# Nanobody design against a Chryseobacterium group phage envelope protein

The target is a phage envelope protein from the Chryseobacterium group, possibly a single domain of it.

Target sequence: MKFTSEQIHEAQTESGNIFPVLIRQLKLLGVVNFITFVTDGHTDYFDDEKESITSEATHDLLISENTNAEKFLERLKLHQNGGTNFQTFCQDCAENGIDCWIVDLQKMTCTYYDKSGKEILVEKIPTVPL

Starting nanobody, numbered sequentially along the chain: QVQLQESGGGLVQAGGSLRLSCAASGRTFSTYSMGWFRQAPGKEREFVAAISWRRGYTYDADSVKGRFAISRDNAKNTVYLQMNSLKPEDTAVYYCAANSTLGGIGKPGKPDYWGQGTQVTVSS

In silico complex, binder last:
Amino acid sequence: MKFTSEQIHEAQTESGNIFPVLIRQLKLLGVVNFITFVTDGHTDYFDDEKESITSEATHDLLISENTNAEKFLERLKLHQNGGTNFQTFCQDCAENGIDCWIVDLQKMTCTYYDKSGKEILVEKIPTVPL
Amino acid sequence: QVQLQESGGGLVQAGGSLRLSCAASGRTFSTYSMGWFRQAPGKEREFVAAISWRRGYTYDADSVKGRFAISRDNAKNTVYLQMNSLKPEDTAVYYCAANSTLGGIGKPGKPDYWGQGTQVTVSS
């Protein structure tokens, strides 16, 4: 395993939870991707040997069978501009049919999926200078 | 609790510069961040720039990259936003913010504290 739970926590703390900075710090630790599940808010962080560390769950939500990509995009924009916290964003995702998102640190993308595994949105993550 | 006080706003011609300051008082920051958001009339509030407190890592929104620079003075509990090459589109109320994920994709982002705001008006 290339990293520990404590190193992930330290990366979150030292980045000040500024997402693009956190992404850079996670990449430096050897994280190649991570998956956050909307139903309970936990995240799985993977190394290049497909070994993972799992964060704790924070809630319990039902994911809608009906995907509403337009509403999801509105709520995503609001969240990314500081308008909602993590719990509210997960509620917005659940109500609009988003099951998880995957951040791929090799491709520098964030992809949002519905319950069937269909890609609903792919975003590019901007690079952050060191 | 934490209180945030912005200063340095005003009227400036396009192409000009302003420097905003935000002083934090109350409980100090040991592991968090500070940043700036702005809200133009009739528009939603948008992220501008953020800095992590301990390490000083920065991130700027694409719309201001290369023109604005965020910095901090830990001894004074103060964050600054240097705004250069100002455009009429930069006209907004600028809010200081603290202690949350800022500029995020897919992670919690709502700041715990907001300042009252300072008006920046850029005339043509």

Nothing here has been tested at the bench: all structures and effects on binding are model predictions.

## CDR3 and CDR2 around target residues 14–20

Round 1 changes K107→W in CDR3, and the modelled interaction gets much stronger. The lysine lies against target F19, while the tryptophan covers both F19 and P20 and forms a backbone hydrogen bond with target Q80. Binder I105 also gains target F89, W101 and a backbone hydrogen bond to H79. An aromatic ring probably suits this nonpolar patch better than a charged chain, enough to offset losses such as the salt bridge from binder R54 to target E14. This variant becomes the parent sequence.

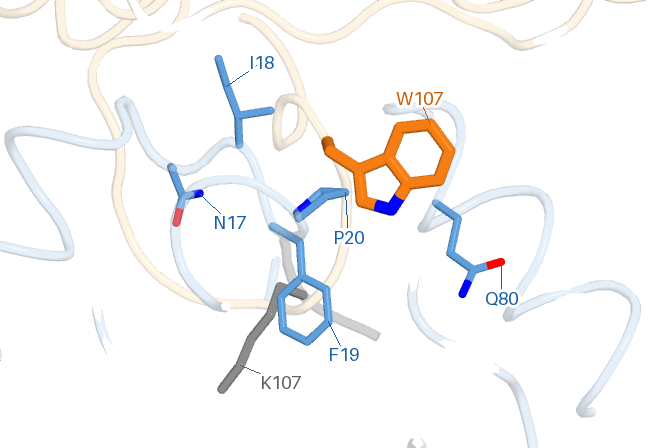
K107→W near target F19, P20 and Q80, with the old side chain gray, the new one orange and target residues blue. Throughout, dashed lines are the polar contacts of just the one model drawn; the discussion ignores those that don't recur across predictions.

Round 2 tries S52→R in CDR2, which is predicted to be severely damaging. The serine rests on target S15 and hydrogen bonds to the backbone of E14. With arginine, the nanobody can no longer be placed reliably, perhaps because such a close approach leaves no room for a long side chain. The parent sequence stays.

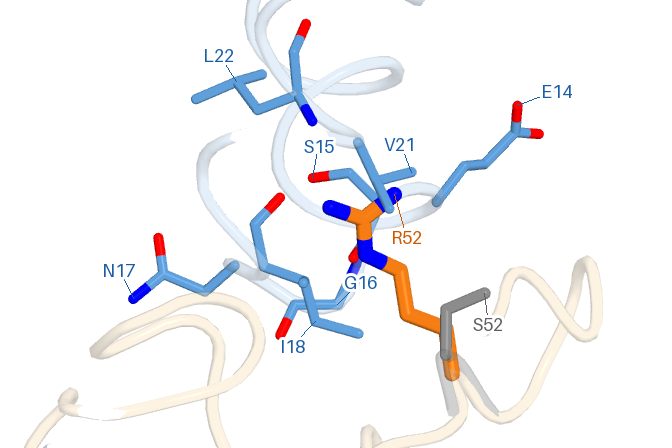
S52→R laid onto the parent's pose, near target E14, S15 and G16.

Round 3 combines N99→G, I105→F and P108→M in CDR3, and the modelled interface deteriorates sharply. I105 reaches target F19, L76, F89, W101 and Y112 and bonds to H79, but F105 keeps only F19. Position 99 loses its faint contact with target G16 and N17, M108 merely grazes I18, and binder G103 loses its backbone hydrogen bond to N17. The loop seems to have come unseated, though no single change can be blamed. None is kept.

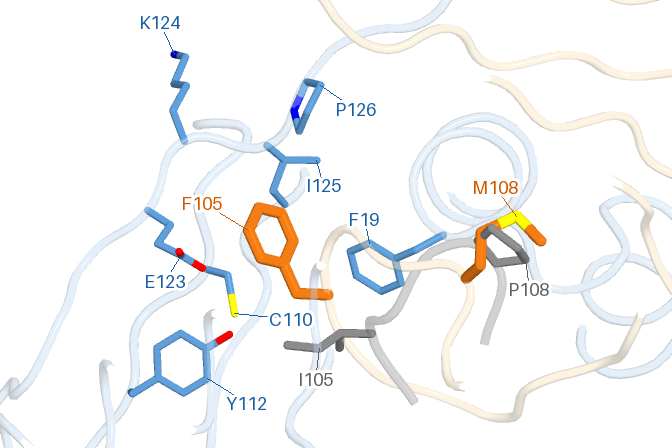
I105→F and P108→M, with target F19, C110 and Y112.

In round 4, A50→R in CDR2 has a negative predicted effect. Both residues sit against target I18, but with arginine, CDR1 residues Y32 and S33 lose their hold on target G16, including the S33 hydrogen bond. The extra bulk may push CDR1 away, and a few new contacts elsewhere do not compensate. Alanine stays.

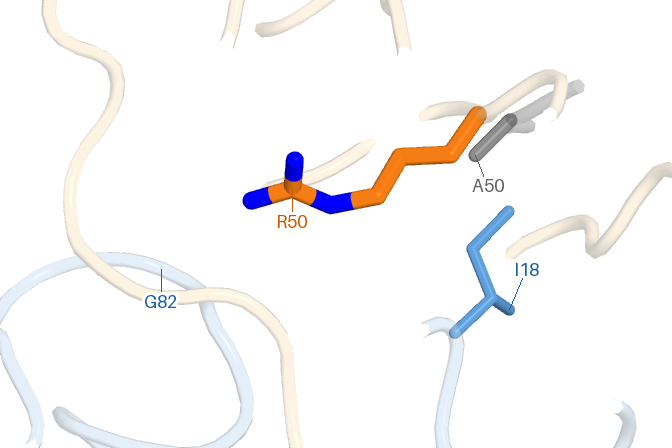
A50→R, with target I18 and G82.

## CDR3 residues 102–106

With L102→Y in round 5, the modelled interaction gets weaker. Leucine fits against target Q12, T13 and N17, whereas tyrosine only skims Q12 and N17. The backbone hydrogen bonds from binder G103 to target N17 and from I105 to H79 also disappear. A flat ring seems to fit less well here than a branched aliphatic chain, and the change is dropped.

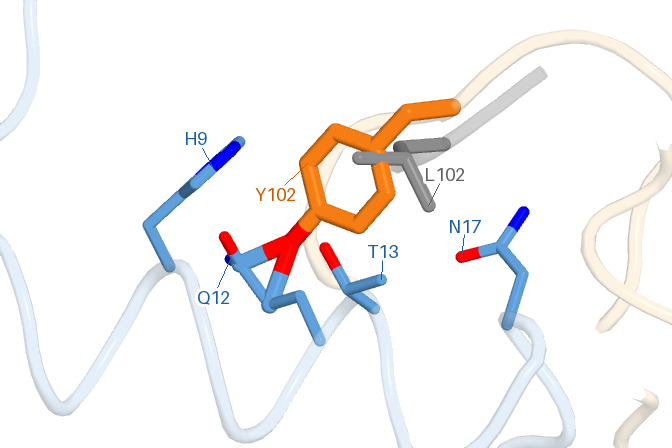
L102→Y, with target Q12, T13 and N17.

Round 6 tests G106→R, and the predicted effect is negative. Glycine makes only glancing contacts, while arginine hydrogen bonds to target H79 and lies against F86, F89 and W101. However, binder I105 loses its own bond to H79. Arginine may be competing with its neighbour and bringing charge into an aromatic patch, so added contacts need not mean a better design. Glycine is retained.

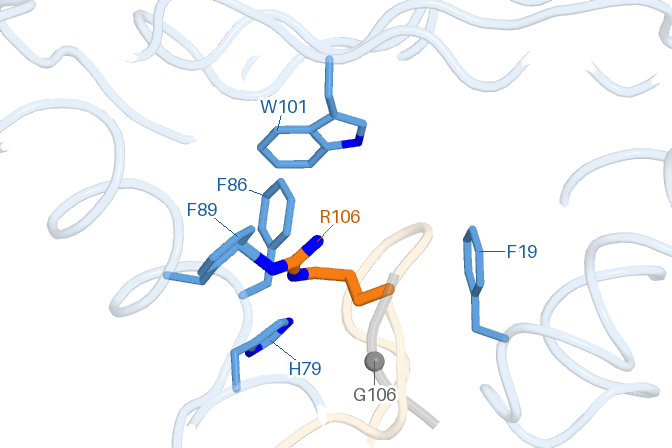
G106→R, with target H79, F86, F89 and W101.

Round 7 makes G103→L, and the modelled interface probably deteriorates, though this result is less certain. Leucine reaches target F86 but gives up glycine's backbone hydrogen bond to N17, and binder I105 loses target H79 and Y112. A side chain here may disturb a backbone shape that glycine adopts easily. The parent sequence is unchanged.

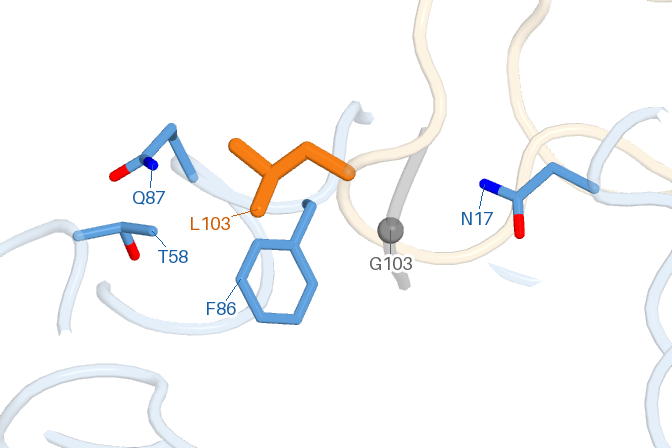
G103→L, with target N17 and F86.

L102→P, in round 8, is predicted to be highly damaging. Of leucine's contacts with target Q12, T13 and N17, only a trace of N17 remains. Binder Y32 also leaves target G16, and I105 leaves F89 and Y112. Proline is shorter and restricts the backbone, and either property could explain the loss. It is not adopted.

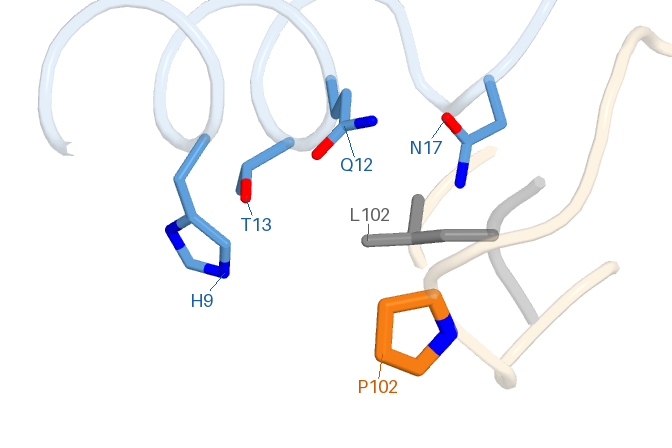
L102→P, with target Q12, T13 and N17.

Round 9 brings G103→Y, and the modelled interaction gets far weaker. Like leucine, tyrosine trades the backbone bond to target N17 for contact with F86, and this time binder I105 loses target F89. Both substitutions suggest that glycine's backbone geometry is worth more than reaching F86 from here, so G103 stays.

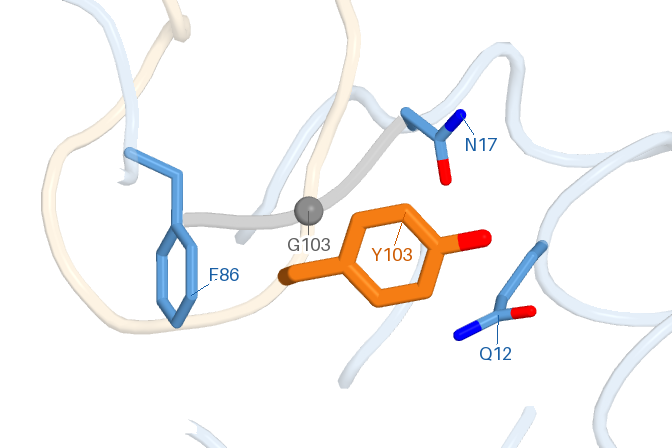
G103→Y, with target Q12, N17 and F86.

Round 10 joins L102→Y, G103→S and G104→D, with a strongly negative predicted effect. Y102 holds only target Q12, S103 loses the bond to N17, and D104 places a charge against F86, which glycine only brushed. Binder I105 loses target H79, F89 and W101. The tyrosine is already unfavourable alone, but the shares of the other changes cannot be separated. All three are discarded.

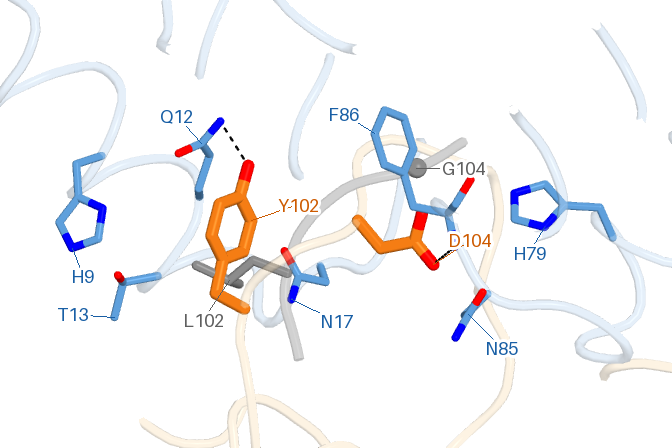
L102→Y and G104→D, with target Q12, N17, H79 and F86.

## The CDR3 base and the edges of the interface

In round 11, P111→Q is predicted to be tolerated, with no clear gain or loss. Proline and glutamine each make only light contact with target G82, which suggests that the proline ring is not essential. The parent sequence keeps P111.

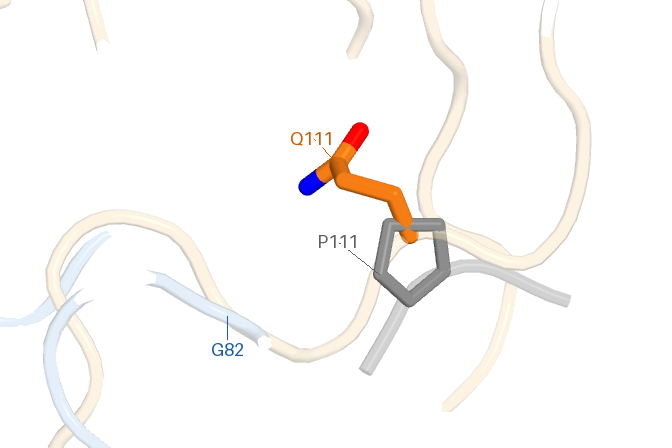
P111→Q beside target G82.

Round 12 tries P111→R, and the modelled interface deteriorates badly. Arginine makes no lasting contact with the target, and the whole nanobody shifts. Binder Y57 loses target Q25, Y59 loses P126, and G103 loses its bond to N17. Since glutamine is accepted, arginine's greater length or its charge is the likely problem. The change is dropped.

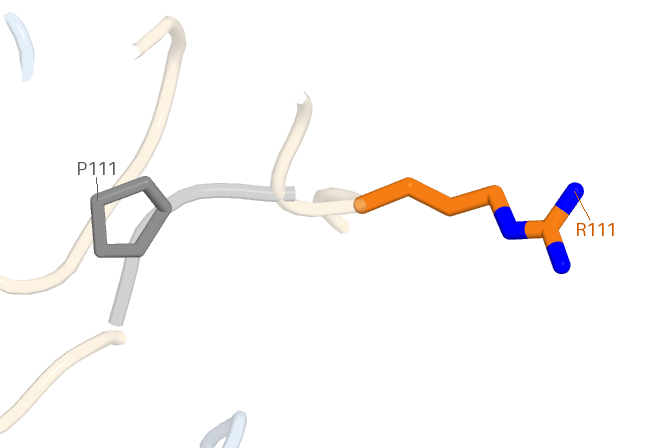
P111→R, with the old binder laid onto the new pose and no target residue near enough to draw.

With L102→H in round 13, the predicted effect is strongly negative. Histidine loses target T13 and hardly meets Q12 and N17, while binder I105 lets go of target F19, H79 and F89. New contacts, including a hydrogen bond from framework E44 to target N81, do not make up for this. Every replacement tried at 102 loosens I105, so leucine appears to help position the loop, and it stays.

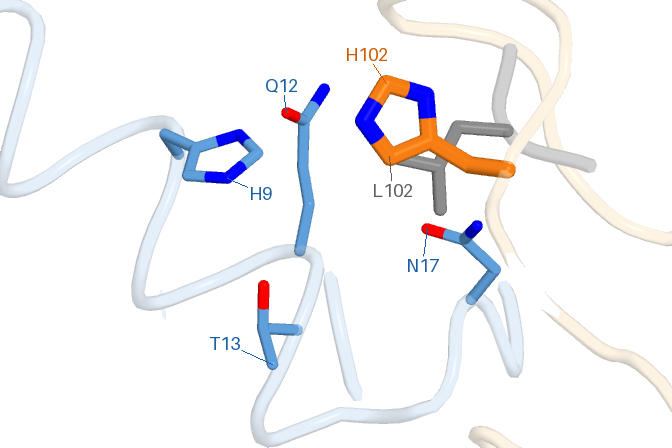
L102→H, with target Q12, T13 and N17.

## The target's aromatic patch and the flanking loops

Round 14 combines R55→K in CDR2 with I105→F and P108→M in CDR3, and the modelled interaction gets stronger. K55 still rests on target E14 but lacks arginine's salt bridge, and M108 only grazes N17. F105 keeps isoleucine's contacts with target F19, F89, W101 and Y112 and the backbone bond to H79. It loses L76 but now also lies against target H79 and C110.

A phenyl ring among aromatic residues is a plausible source of the gain, but no variant isolates it. Round 3 has the same two CDR3 changes, with N99→G instead of R55→K, so their predicted value depends on context, possibly on N99 supporting the loop. All three changes enter the parent sequence.

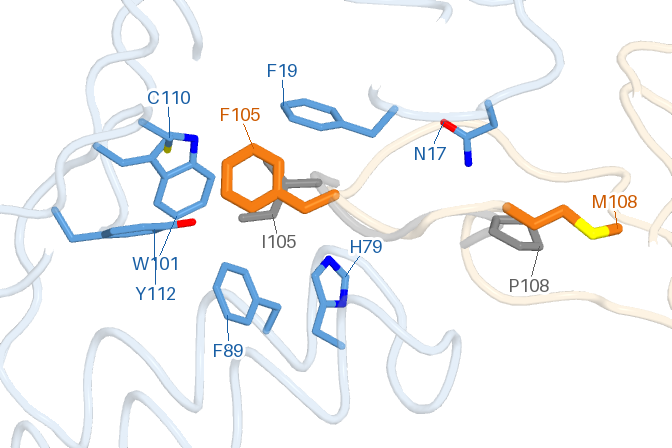
I105→F and P108→M, with target N17, F19, H79, F89 and W101.

Round 15 changes Y32→F in CDR1, Y59→N in CDR2 and N99→L in CDR3, a set predicted to be very damaging. F32 keeps tyrosine's contacts with target T13 and G16. N59 retains target I18 and P20 but swaps P126 for V128, and L99 settles against N17, which asparagine only skimmed. These modest differences do not explain so large a drop. A smaller, polar residue may cover I18 and P20 poorly, or the loop may need N99. The set is not carried forward.

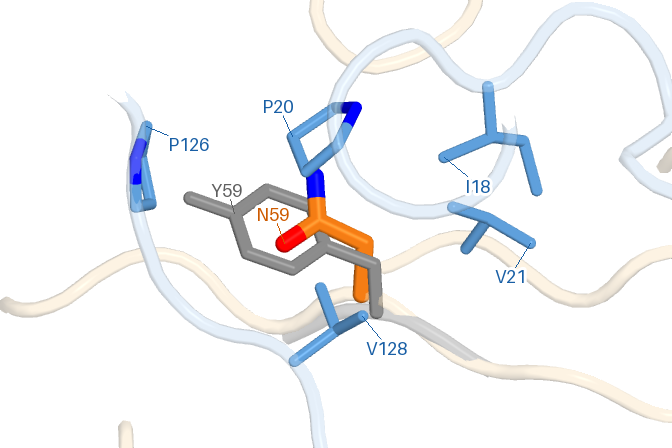
Y59→N, with target I18, P20, P126 and V128.

In round 16, K110→D in CDR3 has a positive predicted effect. Lysine lies along target T84 and N85, whereas aspartate contacts N85 and F86 and hydrogen bonds to the F86 backbone. Binder F105 gains target F34 and F86, and N99 forms a hydrogen bond to the backbone of target G16. A short carboxylate is well suited to accepting a bond from a backbone NH, which may steady the whole loop. D110 joins the parent sequence.

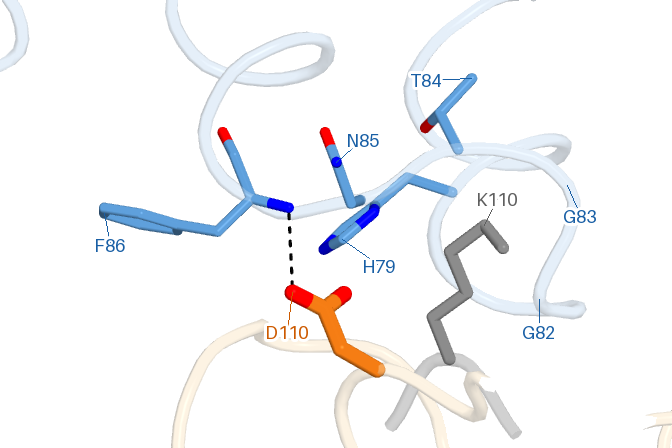
K110→D, with target T84, N85 and F86.

Round 17 makes R54→D and Y57→G in CDR2 along with M108→L in CDR3. The modelled interface deteriorates drastically, leaving no dependable binding pose. In the parent sequence, R54 forms a salt bridge with target E10 and a hydrogen bond to T13, Y57 covers E14 and V21, and M108 lightly meets N17 and I18. Putting an acid near target glutamates and removing an aromatic ring are both plausible causes, but neither is tested alone. The parent sequence stays.

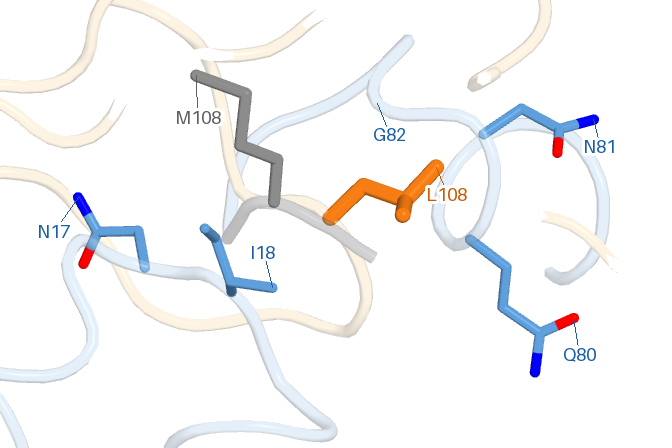
M108→L, with target N17, I18, Q80 and N81.

Round 18 tests M108→Y, and the modelled interaction gets much weaker. Like methionine, tyrosine makes only faint contacts, here with target I18, F19, Q80 and N81. Binder G106 and W107 gain some contacts, but W107 loses target P20, and backbone hydrogen bonds from framework F47 to target N81 and from L102 to N17 disappear. The rigid ring may displace its neighbours, and methionine is kept.

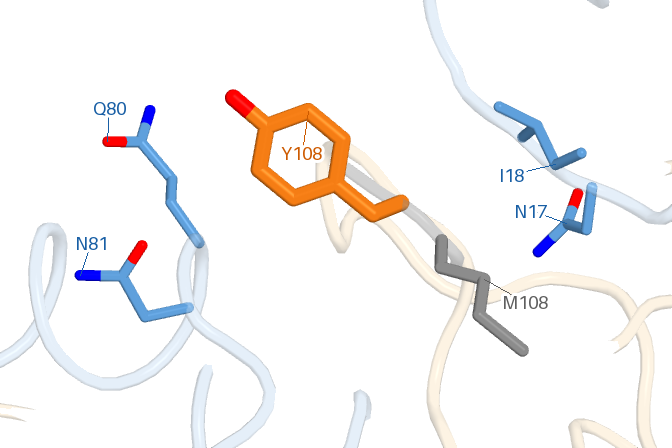
M108→Y, with target N17, I18, Q80 and N81.

## What the target wants from a binder

The best design comes from round 16 and carries R55→K, I105→F, K107→W, P108→M and K110→D. Its interface is confidently modelled, and it is predicted to bind much better than the starting nanobody.

Best sequence: QVQLQESGGGLVQAGGSLRLSCAASGRTFSTYSMGWFRQAPGKEREFVAAISWRKGYTYDADSVKGRFAISRDNAKNTVYLQMNSLKPEDTAVYYCAANSTLGGFGWMGDPDYWGQGTQVTVSS

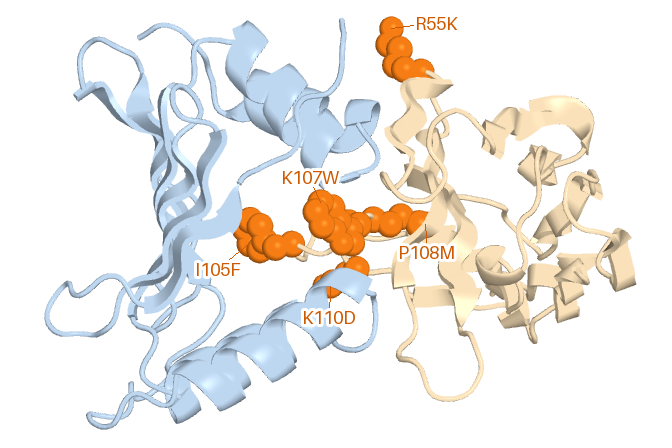
The final complex, with the target pale blue, the binder pale orange and the changed side chains as orange spheres.

The predictions favor a CDR3 that combines aromatic packing with backbone hydrogen bonds. Tryptophan at 107, covering target P20 and bonding to the F19 and Q80 backbones, is the clearest single gain. Position 105 suits a hydrophobic residue among target F19, F34, F86 and W101, although phenylalanine's advantage appears only in combination. Position 110 prefers aspartate to lysine beside the target F86 backbone. Leucine at 102, against target Q12 and T13, and glycine at 103, bonded to N17, outperform every replacement tried.

In CDR2, the models favor small residues at 50 and 52, next to target I18 and S15. Keeping R54 near target E10, the tyrosines at 57 and 59, and N99 in CDR3 is prudent, though the evidence comes only from combined changes.

The predictions argue against arginine at 50, 52, 106 and 111, and against tyrosine at 103 and 108. Above all, they disfavor gaining a side-chain contact at the cost of the loop's hydrogen bonds to target N17 and H79.